The surface this nanobody covers is a helix lined with acidic side chains, together with the neighbouring strand and loop, on a DUF1902 domain-containing protein from Hyphomicrobiales. Because the structures and outcomes here are model predictions, experiments might show different effects on binding.

Target: MVIPGGHIAPMPFTVTVCHDEEEGVWFVHSSDLPGLNVEATTLDALIEVITDVVPDLVATNIPDRNGLGPMISVCVQHVVNTPRADAA

Starting nanobody: QVQLVESGGGLVRPGGSLRLSCAASGSDISLYSMGWYRQAPGKQRELVARISRSGFAAYADSVKGRFTISRDNAKNAVYLQMNSLKPEDTAVYYCNAREDPYGTVPYWGQGTQVTVSS

Backbone model:
């Protein structure tokens, strides 16, 4: 991510999400932003809820938040596992 | 412009339940994400729960599994069902409405007192 003026942008918060096949929900598995407990039936809806609550969590849980600039960046990632073609 | 009025607070014993209501007027809450916050004496106001316009909820760690936020857009109301109450849940509870986190000033109710005590 590049901010105008050529300066290196701060690193985003990283949020790892998973899909619970039995419950049919996407949920936050882990986050380097404390207190992020959300789930939703689609990934898009999960991102909506994350975006909605992140400002509150930063204001409450990040002590040096003044160094973050005017925008909060969140990287949402999902680990997928797929079998190797040569596994038998 | 949204006006928010909370109700349902009171005195309850540990392990008890309460249901808070937030009645909205002046605008349709279907346009808003809604939330409950609380402030105990000597502490900063903290998020308890939020519910998106699409009906998906987020919860603070301290209340997950015990509290349930819901919305009824037809009644223009938001609720907080609080079960298994503990003394540390004692606080003034505030309803909050936010149209979009991007650049939007939130609306707050006046609060309702919840006291959990023997």
């Amino acid at each position: 991510m590049v901010i105008p003026g050529g300066h290196i942008a701060p690193m985003p918060f990283t949020v790892t999400v998973c899909h619970d096949e039995e419950e049919g929900v996407w949920f936050v598995h882990s986050s380097d932003l404390p207190g992020l407990n959300v789930e939703a039936t689609t990934l898009d809806a999960l991102i909506e809820v994350i975006t909605d609550v992140v400002p509150d969590l930063v204001a409450t849980n990040i002590p040096d938040r003044n160094g973050l600039g005017p925008m909060i960046s969140v990287c949402v990632q999902h680990v997928v596992n797929t079998p190797r073609a040569d596994a038998a | 412009q949204v006006q928010l009025v909370e109700s349902g607070g009171g005195l309850v014993r540990p392990g008890g339940s309460l249901r808070l209501s937030c009645a909205a007027s002046g605008s349709d809450i279907s346009l808003y994400s809604m939330g409950w916050y609380r402030q105990a004496p000597g502490k900063q106001r903290e998020l308890v729960a939020r519910i998106s316009r699409s009906g998906f909820a987020a919860y603070a760690d301290s209340v997950k599994g015990r509290f349930t936020i819901s919305r009824d857009n037809a009644k223009n109301a938001v609720y907080l069902q609080m079960n298994s109450l503990k003394p540390e849940d004692t606080a003034v509870y505030y309803c909050n409405a936010r149209e979009d986190p991007y650049g939007t000033v939130p609306y707050w109710g006046q609060g309702t007192q919840v006291t959990v005590s023997s």

Numbering runs sequentially along each chain, without an antibody scheme. At the start, binder Arg50 and Arg98 face target Asp52, and Arg98 also reaches Asp56. Binder Phe56 lies near the beginning of the helix, Leu47 rests on target Val53, and Tyr59 meets target Asn37. Each trial modifies the best design so far, called the reference, and is compared with it.

## Trial 1: R98K/V105E/P106G

All three substitutions fall in CDR3. Binder Arg98 forms salt bridges with target Asp52 and Asp56 and hydrogen-bonds to the Asp52 backbone, while Val105 and Pro106 have no lasting contact. The set is predicted to be harmless, without gain, so the reference stays. Lys98 keeps the backbone bond and the Asp56 bridge but loses the Asp52 bridge, and binder Arg50 stops packing on Asp52. Positions 105 and 106 remain out of contact. Retaining the positive charge may be enough here.

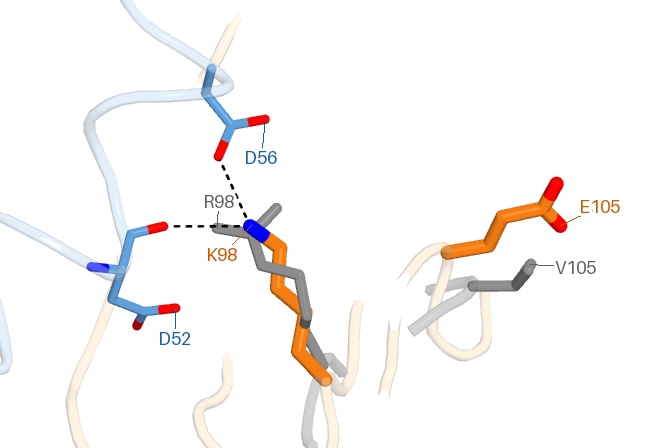
R98K and V105E with target Asp52 and Asp56, showing old side chains in gray, new ones in orange and target residues in blue. Dashes in these pictures mark polar contacts in a single prediction; the text counts only contacts that most of the models share.

## Trial 2: A57L

Binder Ala57, in CDR2, only grazes target Asn37, Val38, Glu39 and Val49. With leucine, predicted binding is weaker, and the substitution is dropped. The variant cannot be placed reliably on the target. A larger side chain may be hard to accommodate with these neighbours.

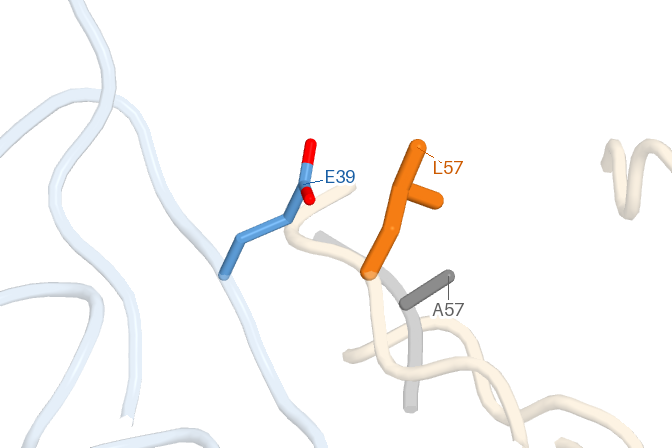
A57L beside target Glu39.

## Trial 3: S52T/R53S/S54D

In CDR2, binder Ser52 brushes target Glu48 and Val49, Arg53 brushes Glu48, and Ser54 hydrogen-bonds to Glu48. Predicted affinity is about the same, and the reference stands. Extra negative charge near Glu48 might be expected to repel, but the modelled arrangement is too uncertain to explain the tolerance.

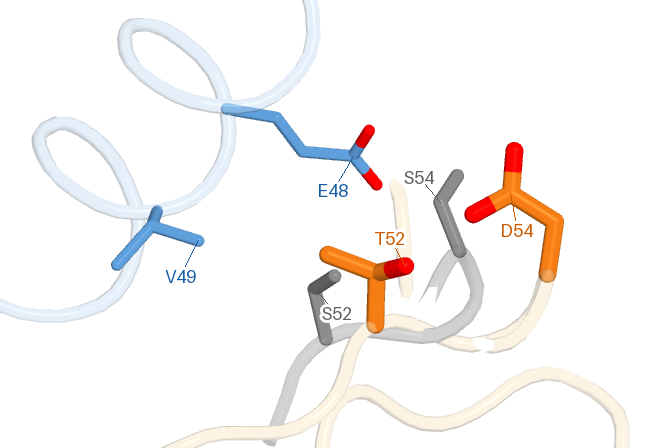
S52T and S54D with target Glu48 and Val49.

## Trial 4: S54D/R98G/V105P

These substitutions replace binder Ser54, which bonds to target Glu48, Arg98, which pairs with Asp52 and Asp56, and the non-contacting Val105. Together they are predicted to be harmful and are discarded. No dependable pose emerges. Losing the arginine's charge is a plausible cause, though it is not tested separately.

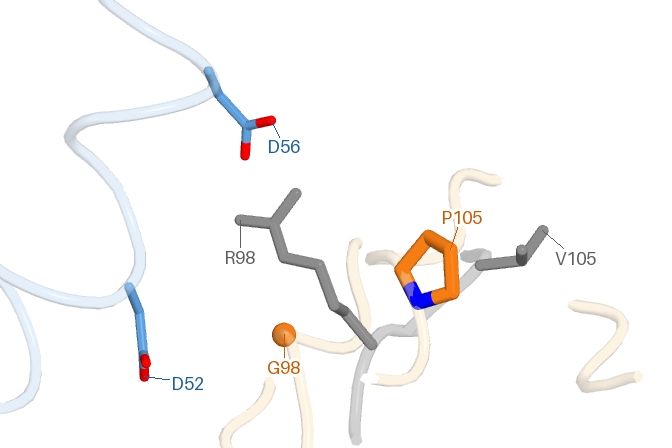
R98G and V105P with target Asp52 and Asp56.

## Trial 5: R53L/A57T/P101R

Binder Arg53 lightly touches target Glu48, Ala57 skims the strand around Val38, and CDR3 Pro101 packs against Thr51. The substitutions leave predicted binding roughly unchanged and are not kept. With the binder's placement in doubt, the new side chains cannot be assigned partners.

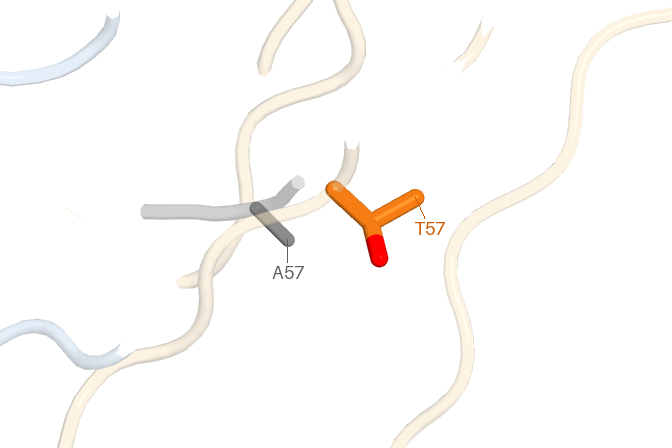
A57T, with no target residue near enough to draw.

## Trial 6: F56W/Y59G/P101H

Binder Phe56, in CDR2, rests on target Ala40, Thr41 and Ala45. Tyr59 bonds to Asn37 through its backbone, and Pro101 lies against Thr51. This combination is predicted to be harmless but no improvement, so the reference holds. The pose is uncertain, although tryptophan does preserve an aromatic face and glycine can still offer backbone bonds.

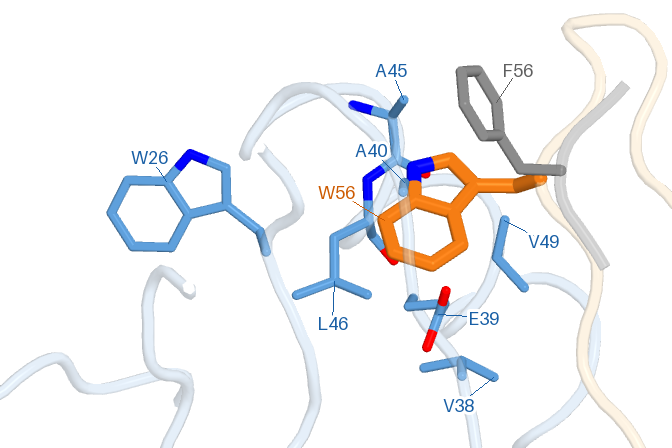
F56W laid onto the earlier pose, among target residues including Trp26, Ala40, Ala45 and Val49.

## Trial 7: S52T/R98K/T104G

Binder Ser52 sits at the fringe of target Glu48 and Val49, Arg98 bridges Asp52 and Asp56, and CDR3 Thr104 has no stable partner. Predicted affinity is lower, and the set is rejected. No trustworthy pose is available to explain it. S52T and R98K each appear earlier in neutral sets, so their effects may depend on context.

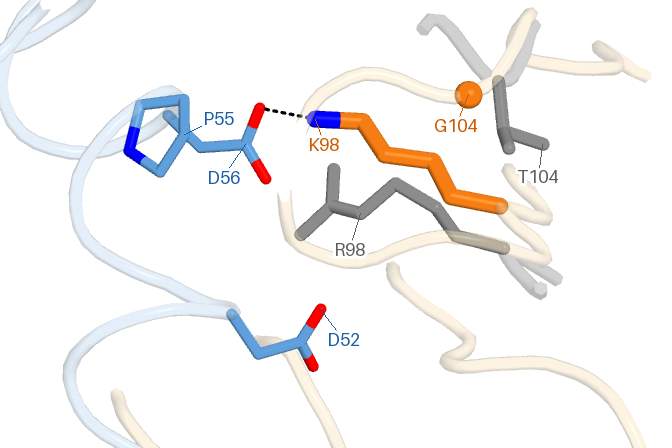
R98K and T104G with target Asp52, Pro55 and Asp56.

## Trial 8: S54R

Binder Ser54 offers a hydrogen bond to target Glu48. Arginine in its place is predicted to be helpful, and this variant becomes the reference. Arg54 forms salt bridges with target Asp44 and Glu48 and packs on Ala45. Its length and charge probably let it span acids one helical turn apart, beyond the reach of serine. In this reference, binder Arg53 also forms a salt bridge with Glu48.

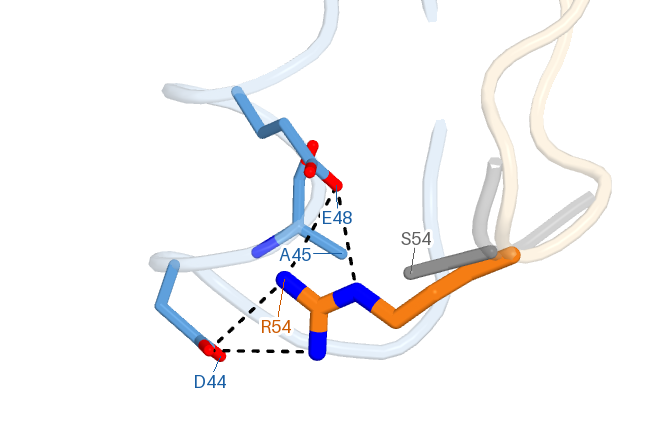
S54R with target Asp44, Ala45 and Glu48.

## Trial 9: D28I/R53Y/Y59V

Binder Asp28, in CDR1, makes no regular contact, Arg53 pairs with target Glu48, and the Tyr59 backbone bonds to Asn37. Predicted binding hardly moves, and the S54R reference remains. Ile28 stays clear of the target, and Tyr53 only grazes Glu48. Val59 preserves the bonds to Asn37, presumably because they do not require the tyrosine ring.

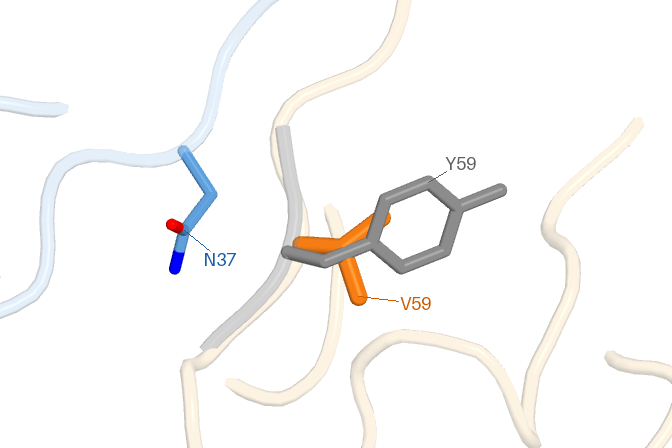
Y59V beside target Asn37.

## Trial 10: S52N/R54N/A58Y

In CDR2, binder Ser52 skims target Glu48 and Val49, Arg54 engages Asp44, Ala45 and Glu48, and Ala58 packs on Val53. Predicted affinity is far lower, so none of the substitutions is retained. The complex has no reliable pose. Asparagine cannot replace the Arg54 salt bridges, and tyrosine may crowd the space around Val53, but the contributions cannot be separated.

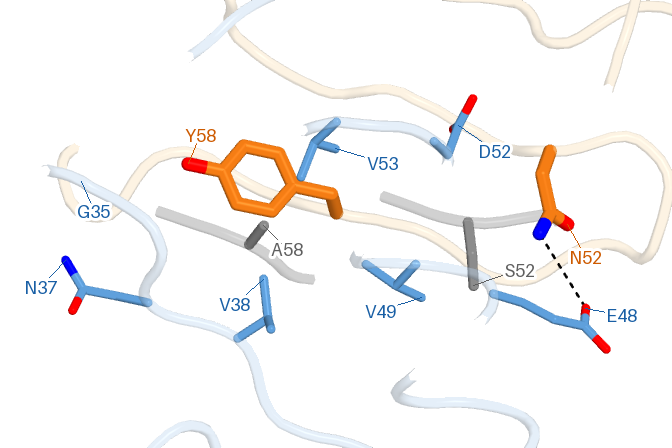
A58Y and S52N among target residues including Val38, Glu48, Val49 and Val53.

## Trial 11: F56L

The ring of binder Phe56 covers target Ala40, Thr41 and Ala45. Leucine makes predicted binding much weaker and is not adopted. The variant's position on the target becomes uncertain. Hydrophobicity alone seems insufficient: a broad, flat ring probably covers these small residues better than a branched chain.

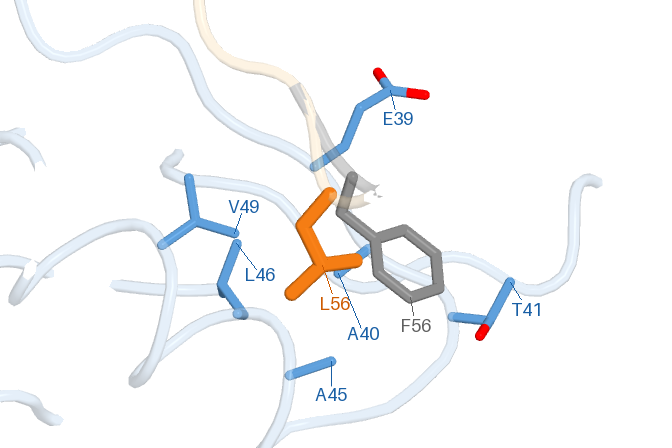
F56L laid onto the earlier pose, with target residues including Ala40, Thr41, Ala45 and Val49.

## Trial 12: F56Y

Here a hydroxyl is added to binder Phe56, the ring lying on target Ala40, Thr41 and Ala45. The substitution is predicted to be harmful, and phenylalanine stays. Tyr56 retains that packing, reaches Val49 and hydrogen-bonds to Thr41, while binder Arg53 loses its salt bridge with Glu48. The contacts do not clearly explain the decline, though burying a hydroxyl may cost more than its bond returns.

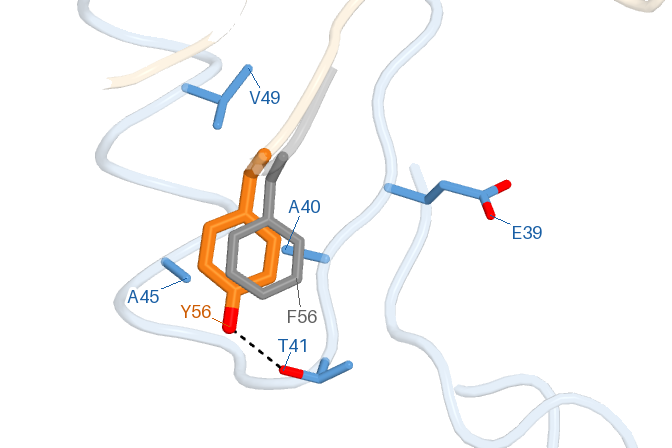
F56Y with target Glu39, Ala40, Thr41, Ala45 and Val49.

## Trial 13: R50H/S52G/R98Q

Binder Arg50, in CDR2, packs on target Asp52 and Val53 and forms a salt bridge with Asp52. Ser52 lightly meets Glu48 and Val49, and Arg98 pairs with Asp52 and Asp56. The result is much lower predicted affinity, and the reference is kept. No convincing pose is found. Removing both arginines probably leaves the helix's aspartates without countercharge, although the glycine could also contribute.

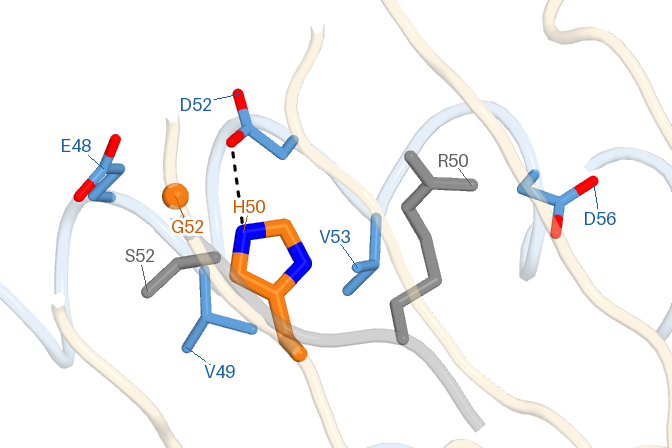
R50H and S52G with target Glu48, Val49, Asp52, Val53 and Asp56.

## Trial 14: R53Y

This substitution alone replaces binder Arg53, which has a salt bridge to target Glu48. It is predicted to be harmless, with no advantage, and is not carried forward. Tyr53 merely brushes Glu48. The bridge appears dispensable, perhaps because binder Arg54 already pairs with the same glutamate.

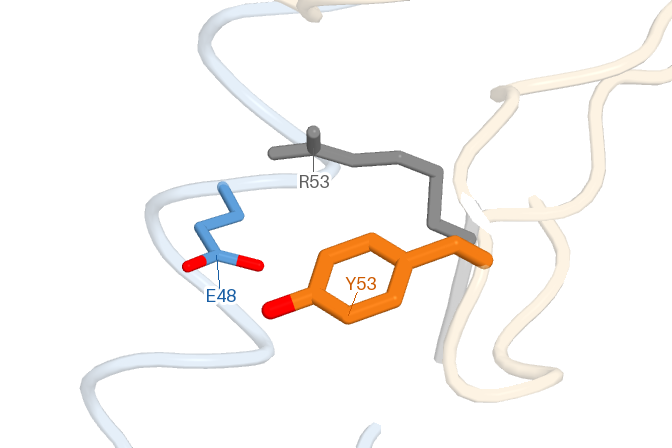
R53Y beside target Glu48.

## Trial 15: A57S

Binder Ala57 lies in marginal contact with target Asn37, Val38, Glu39 and Val49. Serine gives weaker predicted binding, so the reference is unchanged. Ser57 grazes the same residues, and binder Asp61 gains packing on target Gly35. These contacts do not account for the loss.

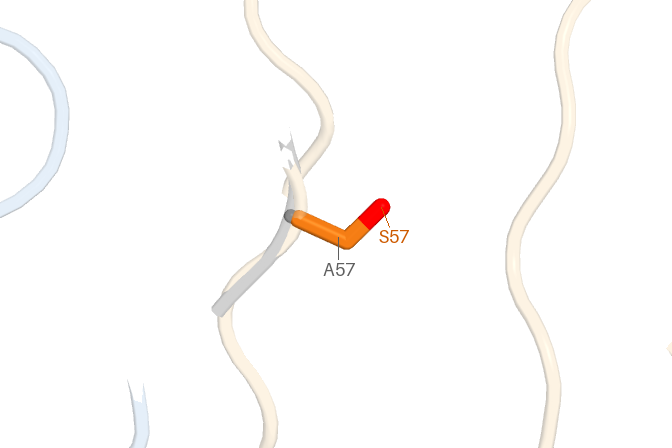
A57S, with no target residue near enough to draw.

## Trial 16: R53Y/A57L/Y59V

Binder Arg53 pairs with target Glu48, Ala57 skims the strand around Val38, and Tyr59 makes backbone bonds to Asn37. Predicted binding is far stronger with the three substitutions, and the variant becomes the reference.

The binder shifts on the target. Val59 now bonds backbone to backbone with target Glu39, Leu57 grazes Glu39 and Ala40, and Tyr53 grazes Glu48 and Asp52. In the framework, binder Tyr37 gains packing on target Leu57, while binder Gln44 packs on Pro34 and bonds to the Asn61 backbone. The shift costs binder Arg50 its Asp52 salt bridge, Leu47 its packing on Asp56, and Arg54 its packing on Ala45.

The gain probably comes from the new alignment, since the new side chains touch little. A57L alone is predicted to be harmful in the starting design, and R53Y/Y59V is neutral alongside D28I, which suggests that the substitutions depend on one another.

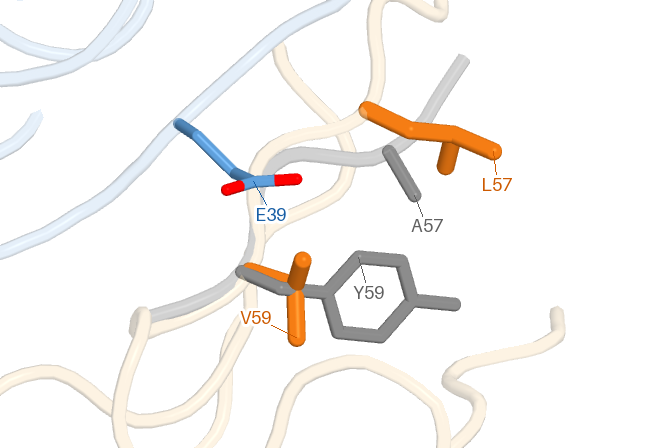
Y59V and A57L beside target Glu39, with the old binder laid onto the new pose.

## Trial 17: Y102N

Binder Tyr102, in CDR3, has no persistent contact with the target. Asparagine leaves predicted affinity essentially level and is not kept. Asn102 also finds no partner, which likely explains the indifference.

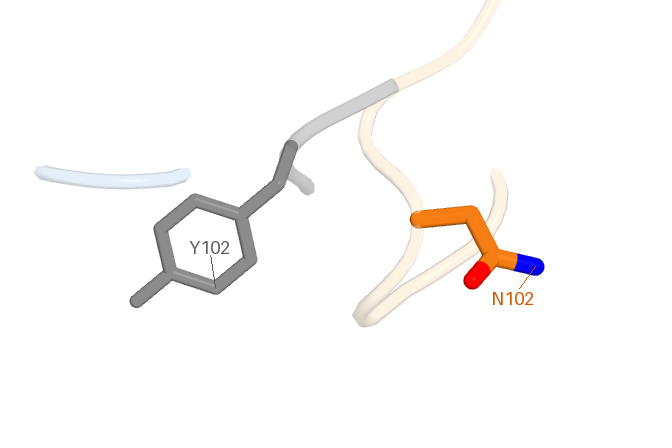
Y102N, with the old binder laid onto the new pose and no target residue near enough to draw.

## Trial 18: T104G

Binder Thr104 is another CDR3 residue without a steady target partner. Glycine is predicted to be harmless but brings no gain, and the reference stays. Gly104 remains out of contact, while binder Tyr53 gains packing on target Asp52. The threonine side chain seems to contribute little in this pose.

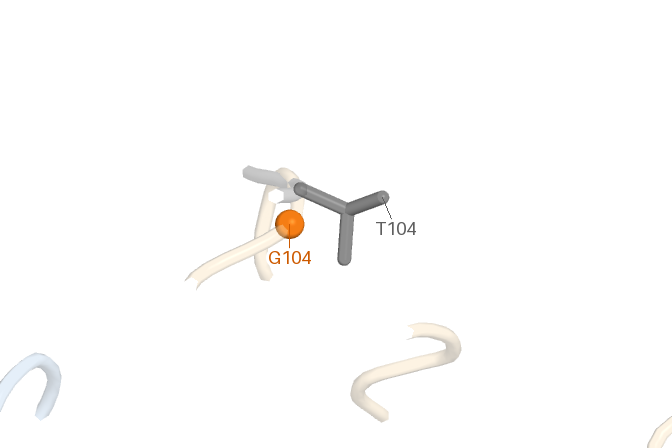
T104G, with no target residue near enough to draw.

## The final design

The best design is that of trial 16, carrying R53Y/S54R/A57L/Y59V. Its predicted binding is far stronger than that of the start, and its modelled interface is moderately confident.

Final nanobody: QVQLVESGGGLVRPGGSLRLSCAASGSDISLYSMGWYRQAPGKQRELVARISYRGFLAVADSVKGRFTISRDNAKNAVYLQMNSLKPEDTAVYYCNAREDPYGTVPYWGQGTQVTVSS

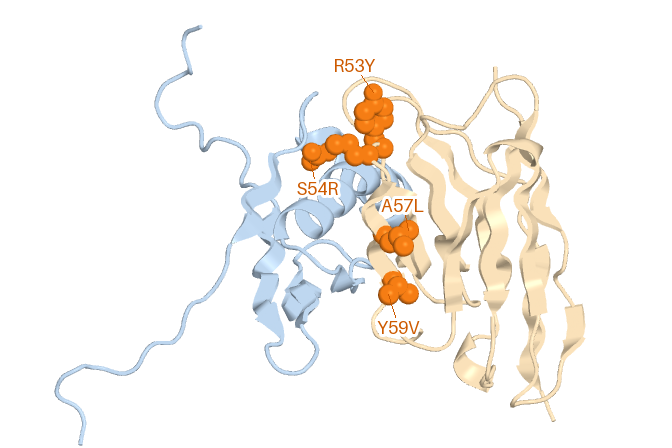
The whole final complex, with the target pale blue, the binder pale orange and the side chains that differ from the start as orange spheres.

## What this target wants

The predictions favor positive side chains along the acidic helix. Binder Arg54 pairs with target Asp44 and Glu48, while Arg50 and Arg98 pair with Asp56 in the final pose. Charge at binder position 53 is optional. Position 56 favors an aromatic ring, with phenylalanine preferred over tyrosine and especially leucine; it finally rests on target Asp44, Ala45 and Glu48. Binder Leu47 and the small Ala58 cover the nonpolar patch of target Val38, Val49 and Val53.

Along the strand, the predictions favor backbone pairing of binder Val59 with target Glu39, in combination with Tyr53 and Leu57. That pose also uses the framework: binder Tyr37 packs on target Val53, Asp56 and Leu57, Gln44 meets Pro34 and Asn61, and Lys64 pairs with Glu23 and Glu39. Binder positions 102 and 104 appear tolerant.

The predictions argue against sets that strip positive charge from binder positions 50, 54 or 98, against serine at 57, and against introducing leucine at 57 without its accompanying substitutions.